# Designing a Minibinder against a NIPSNAP Domain Protein

The target is a NIPSNAP domain-containing protein from a Chloroflexota bacterium, possibly one domain of a longer chain. The binder is a 73-residue minibinder. All structures and binding outcomes here are computed, not measured, so whether any of these designs really binds is unknown.

Target sequence: MAIVHRRTFFGKPGEGDKIIALLKQGEKLFIKFGMKYKARILSDYNSGRTDRIIWEWEVSSLGQLDADMEKAMKDPKAGAEFGAWFGKLTPLITHAEVDNLAVK

Starting design: EPAFEKFKYDFEADDDDLRLYVMKFGNYLFVTLENPDGSKRSIDLPFAEDLDEDNIEEFREIFERALAIAFGR

Predicted complex (target, then binder):
């Protein structure tokens, strides 16, 4: 059984394309540190939810996701790279919402 | 050196024992509130203040409010 771990980034006006570009870079970064999930990046298509960007990961369990994150964050090289990446993301959004969805 | 920082704060609200987890990457927070039954609500927040073990409780209401707005409570 799979779980879709969904993060919806609520972008500031006009920032959606920058968020998309950062998430594509982030996908490579997270894979580099061992977080290799089936992923997709989604944006609004004619629904009026401008600058909302969805990043979904398919994971086997939330416990495994937590363990993978912990391992990645303990890597000595991770702090600077994640710090730089999150530093670019932070000013583009007001917040992000997290949903965990069971695949039926 | 930008540090991954992790904070845990246990508190009681509405007769429930709750646990707040915060992971901080510079000015980007992952905030998770865990209920006694193990269910969780999570939000990411831009957050410019420094956090430590002594001050995390001062920001609890900010985190709870952000979660309540996001989850409709």
């Amino acid at each position: 059984m799979a779980i879709v771990h969904r993060r919806t980034f609520f972008g500031k006006p006009g920032e959606g394309d920058k968020i998309i570009a950062l998430l594509k870079q982030g996908e490579k970064l997270f894979i580099k540190f061992g977080m290799k999930y089936k992923a997709r990046i989604l944006s609004d298509y004619n629904s009026g939810r401008t600058d909302r960007i969805i990043w979904e990961w398919e994971v086997s369990s939330l416990g495994q996701l937590d363990a993978d994150m912990e391992k990645a964050m303990k890597d000595p090289k991770a702090g600077a790279e994640f710090g730089a990446w999150f530093g670019k993301l932070t000013p583009l959004i007001t917040h992000a919402e997290v949903d965990n969805l069971a695949v039926k | 050196e930008p540090a991954f920082e992790k904070f845990k704060y246990d508190f009681e609200a509405d007769d429930d024992d709750l646990r707040l987890y915060v992971m901080k990457f510079g000015n980007y927070l992952f905030v998770t509130l865990e209920n006694p039954d193990g269910s969780k609500r999570s939000i990411d927040l831009p957050f410019a203040e420094d956090l430590d073990e002594d001050n995390i409780e001062e920001f609890r209401e900010i985190f709870e409010r952000a979660l309540a707005i996001a989850f409709g409570r």

In the starting model, the binder meets the target on two surfaces. The first is largely nonpolar and lies on target helices. Binder F4, in a loop, and F25, on strand 2, both pack against target M73, and F25 also reaches target F86. On strand 3, binder Y28 covers target F86, L89, T90 and I93, while F30 touches target R7 and F86. Binder K6, on strand 1, forms a salt bridge with target E70.

The second surface is a target strand. Binder S42 and D44, on strand 4, make backbone hydrogen bonds with target V98 and A96. The D44 side chain also pairs with target R7. Nearby, binder I43 packs on target H95, P46 on target T90, I93 and T94, and A70, on the binder's helix, on target E97.

Each variant below is built on the reference, the best design so far, and replaces it only if predicted to bind better. The starting design is the first reference.

Variant 1 carries the substitution F25E. The predicted binding call for F25E against the target is a large loss. In the reference, F25 sits on strand 2 and packs against target M73 and F86. With glutamate there, the model no longer settles on a reliable placement, so no new contacts can be read. A likely reason is that a negative charge is poorly matched to these nonpolar neighbors. The starting design remains the reference.

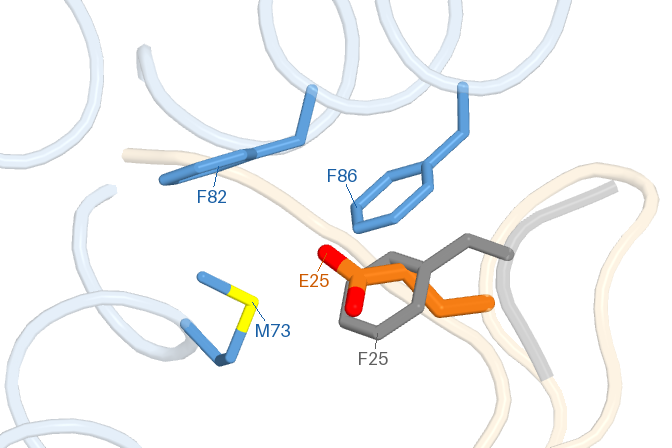
Close-up of F25E laid onto the earlier design's pose, with the old side chain in gray, the new one in orange and target residues M73, F82 and F86 in blue. Each close-up shows one of several predicted models, with close polar atoms joined by dashes; the text counts only contacts that most of the models share.

Variant 2 combines F25Y/L45E. Swap in F25Y/L45E and the binder ends up, by prediction, a much weaker binder. F25 has the same two target partners as before, M73 and F86, while L45, on strand 4, only grazes target H95. No dependable pose emerges for the pair. Tyrosine keeps the aromatic ring but adds a polar hydroxyl, and L45E adds a charge; either could contribute, and the pair cannot say which matters more. The reference stands.

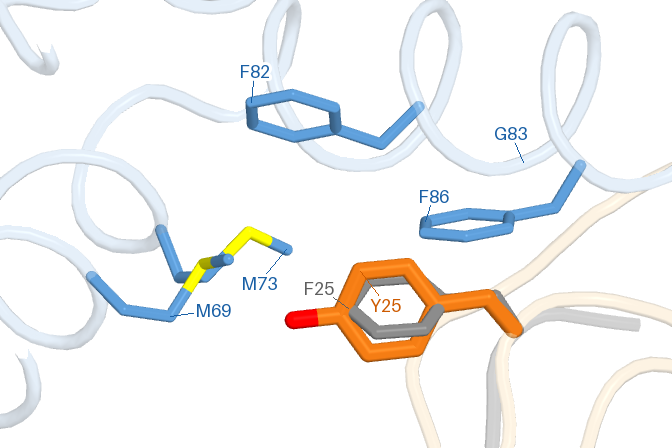
Close-up of F25Y, with target residues M69, M73, F82, G83 and F86.

Variant 3 combines I43V/D44W, two neighbors on strand 4. The predicted grip of the I43V/D44W variant on the target loosens greatly. I43 packs on target H95. D44 does more: it packs on target R7 and A96, forms a salt bridge with R7 and makes a backbone hydrogen bond with A96. The new model is too uncertain to show what replaces these contacts. Tryptophan has no negative charge to offer R7, which plausibly hurts, though I43V may also contribute. The starting design is kept.

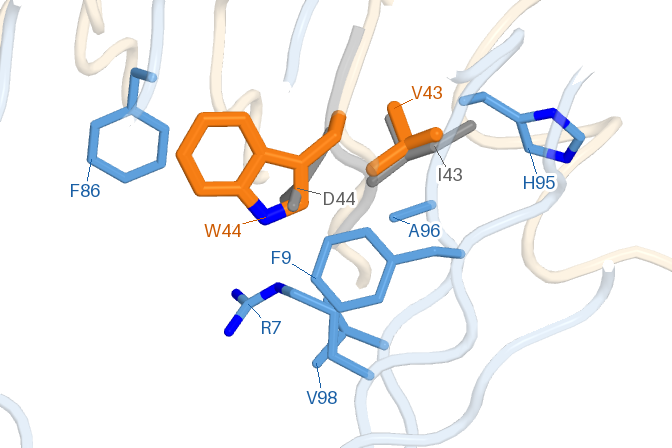
Close-up of I43V and D44W laid onto the earlier design's pose, with target residues R7, F9, F86, H95, A96 and V98.

Variant 4 combines F25R/P46F. Re: F25R/P46F on this binder — it is predicted to bind the target far more loosely. F25 lies against target M73 and F86; P46, on strand 4, packs on target T90, I93 and T94. Neither new side chain can be placed with confidence. Arginine brings a charge to a nonpolar site, a probable problem, while phenylalanine is much bulkier than proline. The two effects cannot be separated here. The reference does not change.

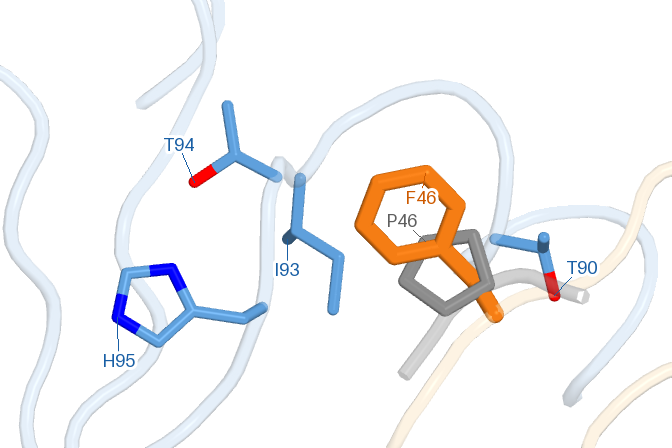
Close-up of P46F laid onto the earlier design's pose, with target residues T90, I93, T94 and H95.

Variant 5 combines F4E/P46D. F4E/P46D leaves the predicted hold of the binder on the target, versus the reference, much looser. F4 is a loop residue resting on target M73, and P46 again covers target T90, I93 and T94. The model gives no trustworthy arrangement for the variant. Both substitutions replace a nonpolar side chain with a negatively charged one, which probably suits these contacts badly, but the share owed to each is unknown. The starting design stays in place.

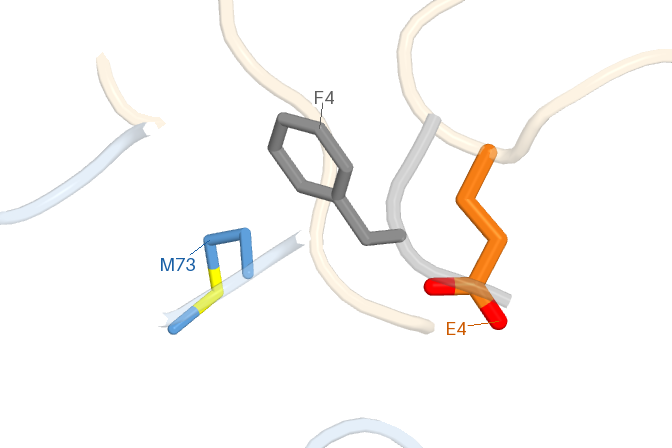
Close-up of F4E laid onto the earlier design's pose, with target residue M73.

Variant 6 combines F4M/D44F. Given F4M/D44F, the variant is expected to fall far short of the reference in binding the target. F4 packs on target M73, and D44 holds target R7 by charge and A96 through its backbone. Once more, the predicted pose is too unsure to read. Methionine is still nonpolar, whereas phenylalanine gives up the charge facing R7, so D44F is the likelier culprit; the pair does not prove it. The reference is unchanged.

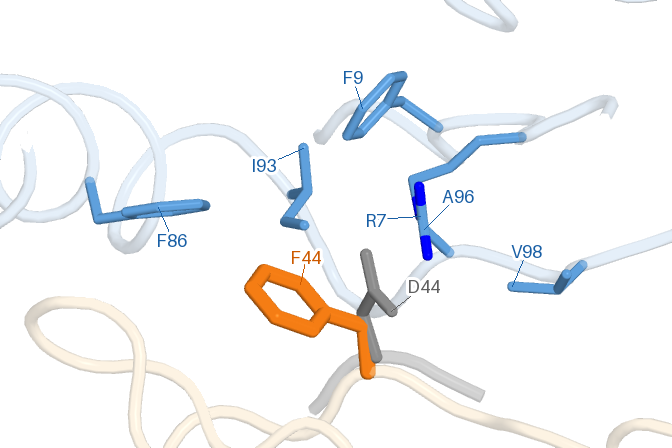
Close-up of D44F laid onto the earlier design's pose, with target residues R7, F9, F86, I93, A96 and V98.

Variant 7 combines K6E/S42T. The predicted binding call for K6E/S42T against the target is no change, or close to it. K6, on strand 1, loses its salt bridge with target E70, and E6 comes only marginally near target M73. At position 42, threonine keeps both the packing on target V98 and the backbone hydrogen bond with it. Binder F4 also gains contact with target G83. Serine and threonine are both small and polar, which may be why that site tolerates the exchange. With no predicted gain, the starting design remains the reference.

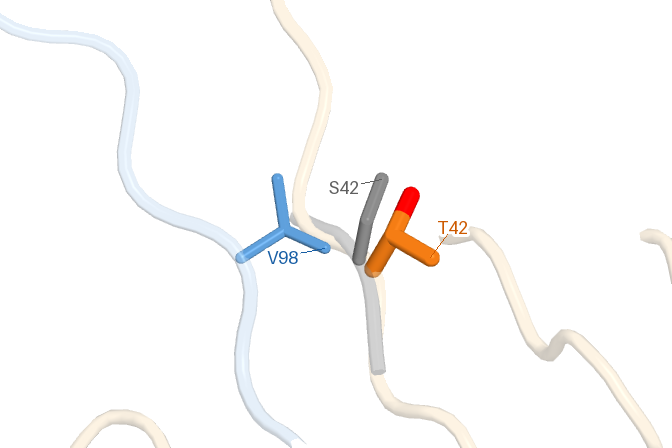
Close-up of S42T, with target residue V98.

Variant 8 carries D44S alone. Swap in D44S and the binder ends up, by prediction, a much weaker binder. This variant isolates position 44, where aspartate packs on target R7 and A96, pairs with R7 by charge and bonds to A96 through its backbone. The model finds no convincing pose with serine. Serine is polar but uncharged, so the lost attraction to R7 is a reasonable explanation. The reference is retained.

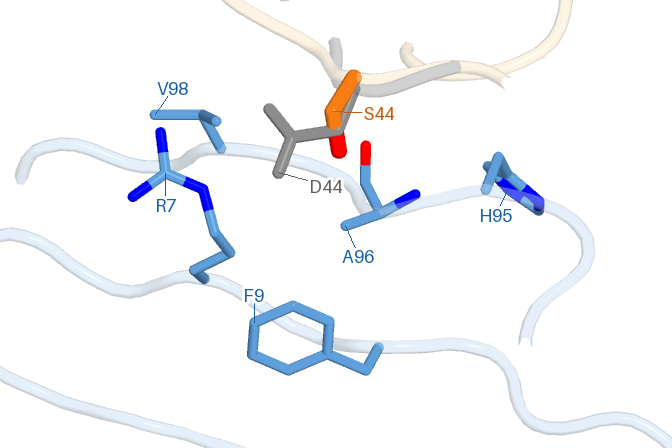
Close-up of D44S laid onto the earlier design's pose, with target residues R7, F9, H95, A96 and V98.

Variant 9 carries D44V. The predicted grip of the D44V variant on the target loosens, though less drastically than with D44S. Here the binder adopts a different pose. Instead of meeting target R7 and A96, V44 packs on target M73, G79 and F82, on the helical side. Nonpolar valine probably suits those neighbors, yet the new arrangement is still predicted to be inferior to the old one. The starting design continues as the reference.

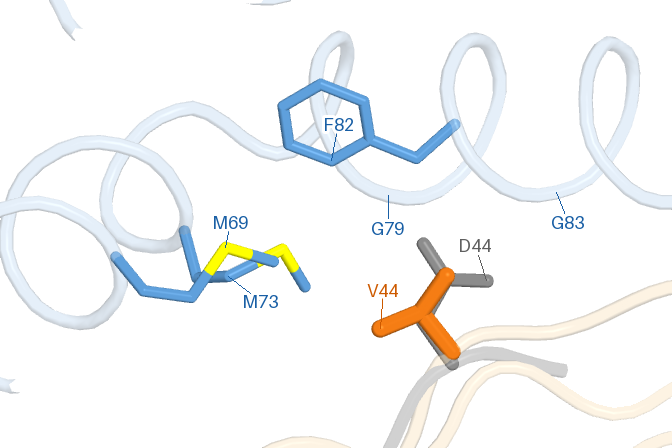
Close-up of D44V with the old binder laid onto the new pose, showing target residues M69, M73, G79, F82 and G83.

Variant 10 combines F4Y/K6Y. Re: F4Y/K6Y on this binder — it is predicted to bind the target about as well as the reference. Y4 packs on target G83 instead of M73. Y6 gives up the salt bridge with target E70 but packs on target M73 and K74, and binder F25 picks up target F82. The new packing may offset the lost charge pair. Because both positions change together, neither substitution can be called neutral by itself. The reference is not replaced.

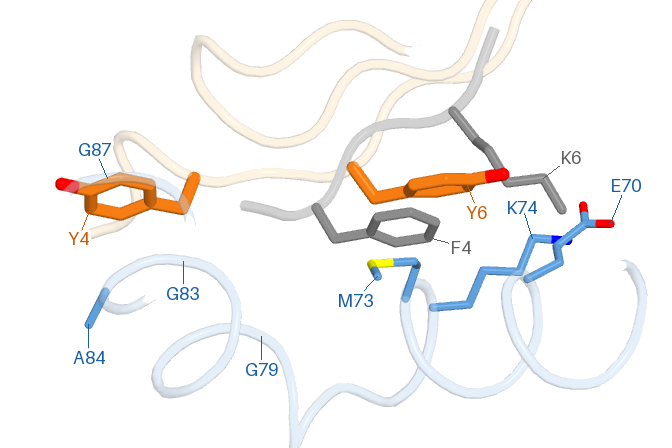
Close-up of F4Y and K6Y with the old binder laid onto the new pose, showing target residues E70, M73, K74, G79, G83, A84 and G87.

Variant 11 combines F25L/D44S. F25L/D44S leaves the predicted hold of the binder on the target, versus the reference, much looser. F25 packs on target M73 and F86, while D44 supplies the charge pair with target R7 and the backbone bond with A96. No settled pose is available for comparison. D44S alone is already predicted to cause a large loss, probably by removing the charge, so this pair says little about leucine at position 25. The starting design is still the reference.

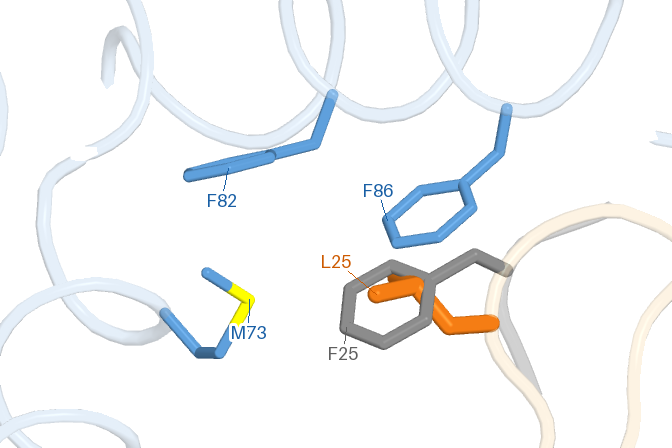
Close-up of F25L laid onto the earlier design's pose, with target residues M73, F82 and F86.

Variant 12 carries F25I. Given F25I, the variant is expected to surpass the reference in binding the target. The old phenylalanine packs on target M73 and F86; isoleucine gives up M73, keeps F86 and adds G79, F82 and G83. Elsewhere, binder P2 gains target G83, and F4 gains A78 and F82. Isoleucine is smaller but still nonpolar, which may let this part of the binder fit the helical surface more fully. F25I is carried forward, and the design containing it becomes the reference.

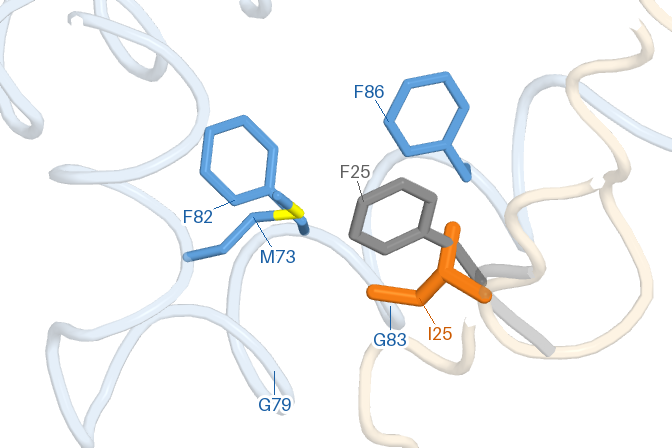
Close-up of F25I, with target residues M73, G79, F82, G83 and F86.

Variant 13 combines D16E/I25F, so phenylalanine returns at position 25. The predicted binding call for D16E/I25F against the target is a loss. F25 again packs on target M73 and F86, giving up G79, F82 and G83. Binder F4 loses A78 and F82, and K6 loses its packing on M73. Residue 16, on strand 2, has no steady target contact before or after. The larger aromatic ring probably fits less well here, though D16E is not tested separately. The design with I25 remains the reference.

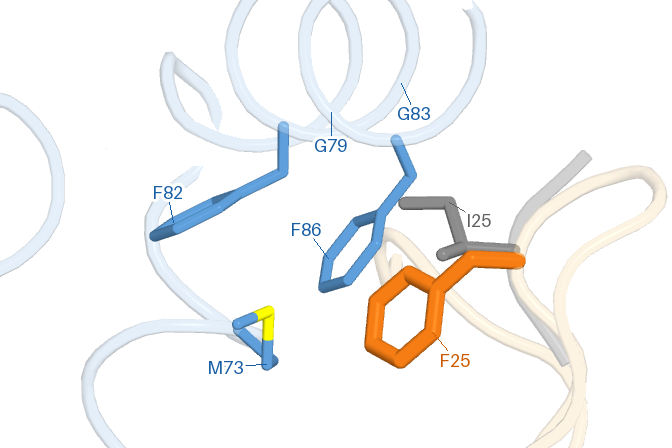
Close-up of I25F, with target residues M73, G79, F82, G83 and F86.

Variant 14 combines N27K/Y28W. Swap in N27K/Y28W and the binder ends up, by prediction, a much weaker binder. N27, in a loop, only brushes target T90. Its neighbor Y28, on strand 3, packs on target F86, L89, T90 and I93. The variant yields no pose firm enough to interpret. Tryptophan is aromatic but larger than tyrosine, so crowding is possible; lysine's added charge may matter too. The reference still carries F25I alone.

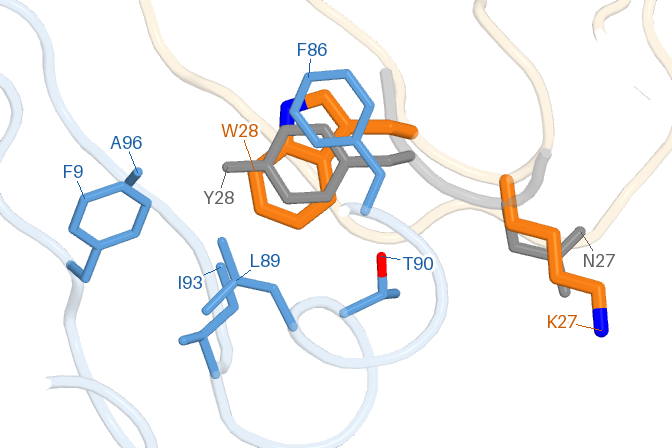
Close-up of N27K and Y28W, with target residues F9, F86, L89, T90, I93 and A96.

Variant 15 carries F4Y by itself. The predicted grip of the F4Y variant on the target loosens. F4 packs on target M73, A78 and F82 in the present reference, but Y4 keeps only M73. Binder K6 loses both its salt bridge with target E70 and its packing on M73, and P2 loses G83. Binder A3 gains G79. The added hydroxyl may suit this nonpolar setting less well, although F4Y with K6Y came out level on the starting design, so context matters. The reference is unchanged.

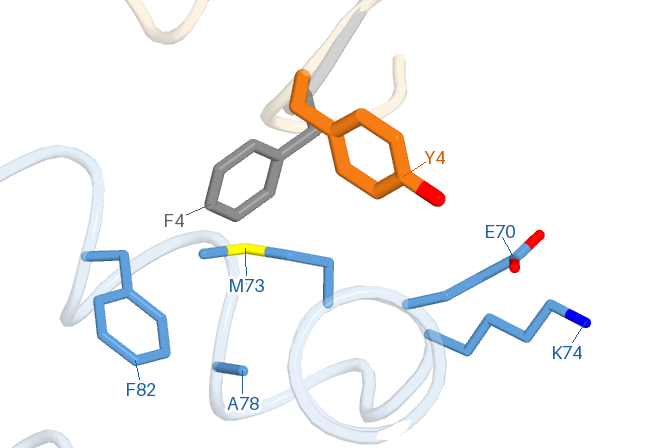
Close-up of F4Y, with target residues E70, M73, K74, A78 and F82.

Variant 16 combines F4Y/Y28V. Re: F4Y/Y28V on this binder — it is predicted to bind the target far more loosely. Y4 is left with only a faint contact to target M73. V28 keeps target F86 and T90 but loses L89 and I93. Binder P2, K6 and M23 also lose packing, while N27 gains packing and a hydrogen bond with T90. F4Y alone gives a smaller predicted loss, so Y28V probably adds to the damage, perhaps because valine is smaller and not aromatic. The I25 design is kept.

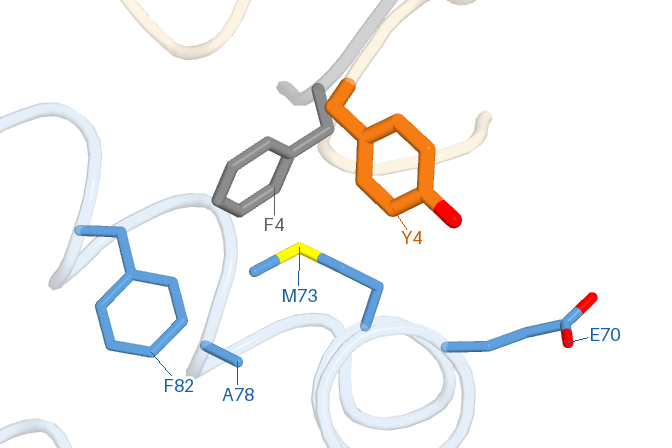
Close-up of F4Y in the F4Y/Y28V variant, with target residues E70, M73, A78 and F82.

Variant 17 combines D50P/D52K, both in a binder loop. D50P/D52K leaves the predicted hold of the binder on the target, versus the reference, tighter. Neither position has a steady target contact before or after. Elsewhere, binder F4 gains target G79 and Y28 loses T90. These small shifts do not explain the gain, and the two substitutions cannot be ranked. Both are carried forward, so the reference now contains F25I, D50P and D52K.

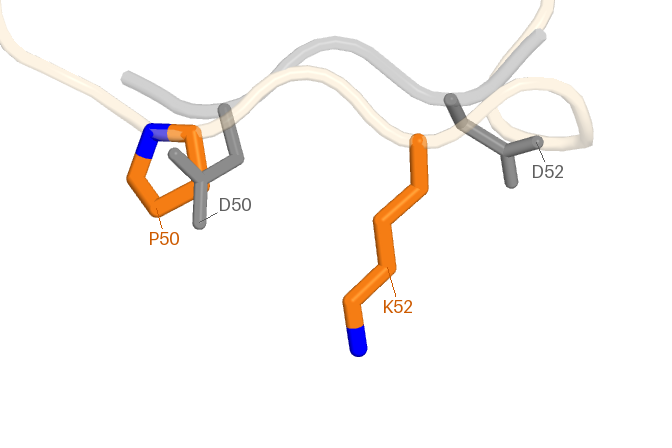
Close-up of D50P and D52K, with no target residue close enough to be drawn.

Variant 18 combines K6T/Y28I. Given K6T/Y28I, the variant is expected to fall short of the reference in binding the target. K6 forms a salt bridge with target E70 and packs on M73; T6 has no steady target contact. I28 keeps F86 and gains T90 but loses L89 and I93. Binder P2 loses G83, and F4 loses G79 and F82. Losing lysine's charge and tyrosine's aromatic ring may both contribute, in unknown proportion. The reference keeps K6 and Y28.

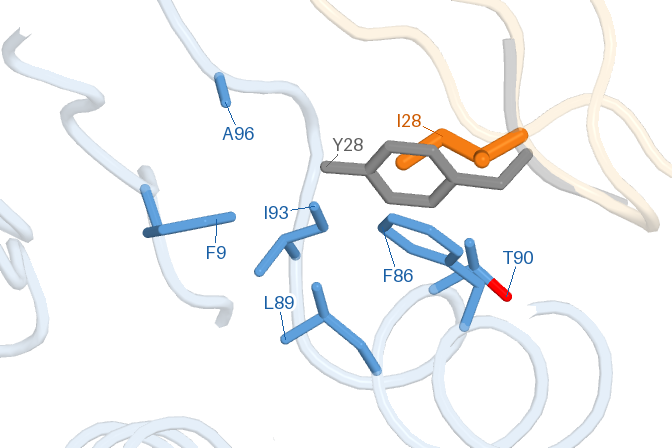
Close-up of Y28I, with target residues F9, F86, L89, T90, I93 and A96.

Variant 19 combines F30W/L45A. The predicted binding call for F30W/L45A against the target is a large loss. F30, on strand 3, packs on target R7 and F86; W30 keeps only F86. A45 makes no more than slight contact with target T94 and H95. Binder F4 loses G79 and P46 loses I93 and T94, while Y28, A66 and F71 gain target T90, H95 and E97 respectively. Tryptophan's extra bulk may disturb the packing, but L45A is not isolated. The reference is not replaced.

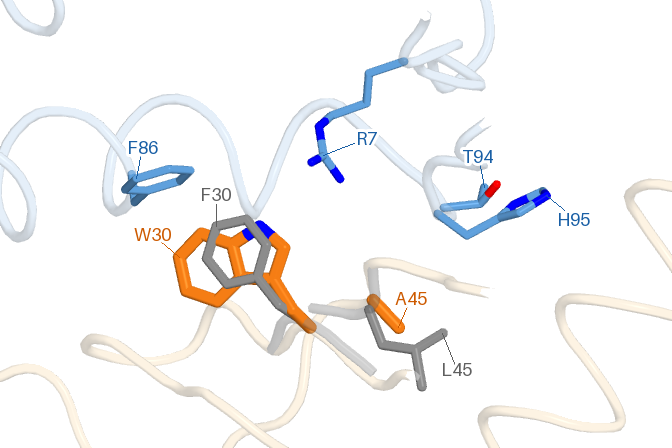
Close-up of F30W and L45A, with target residues R7, F86, T94 and H95.

The best design by prediction is therefore the starting design with F25I/D50P/D52K, and its predicted improvement over the start is large.

Final design: EPAFEKFKYDFEADDDDLRLYVMKIGNYLFVTLENPDGSKRSIDLPFAEPLKEDNIEEFREIFERALAIAFGR

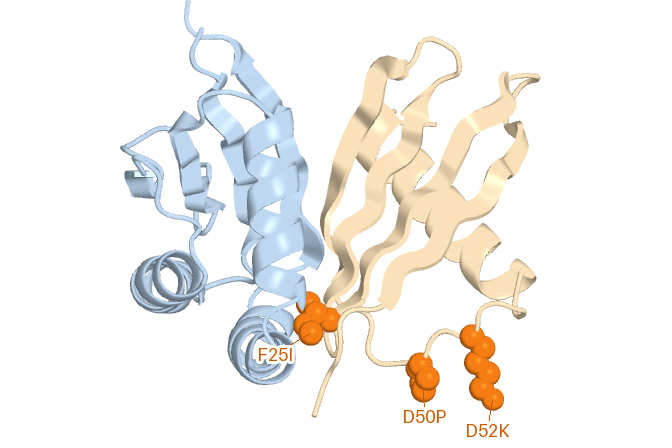
The whole final complex, with the target in pale blue, the binder in pale orange and the side chains that differ from the start as orange spheres.

What does this target want from a binder? On its helical surface, around target M73, G79, F82, G83 and F86, the predictions favor nonpolar side chains of the right size. At binder position 25, isoleucine is favored over phenylalanine, and glutamate is strongly disfavored; arginine, tyrosine and leucine appear only in pairs. At position 4, phenylalanine is the safer choice in the improved design, while tyrosine's effect depends on its surroundings. At position 28, tyrosine is favored, since every variant that replaces it is predicted to be weaker, though always with a partner substitution. Phenylalanine at 30 and proline at 46 also look worth keeping, with the same caution.

On the strand side, aspartate at position 44 is the clearest requirement. It faces target R7, and serine or valine alone is predicted to weaken binding. Position 42 appears to accept serine or threonine, both of which keep the backbone hydrogen bond with target V98. Lysine at position 6 can pair with target E70, but its value seems to depend on context, because two paired replacements came out level on the starting design.

The predictions advise against placing charge in the nonpolar patch or removing the negative charge opposite R7. They also favor proline and lysine together at loop positions 50 and 52, a reminder that residues without target contacts can matter for reasons the contacts do not show.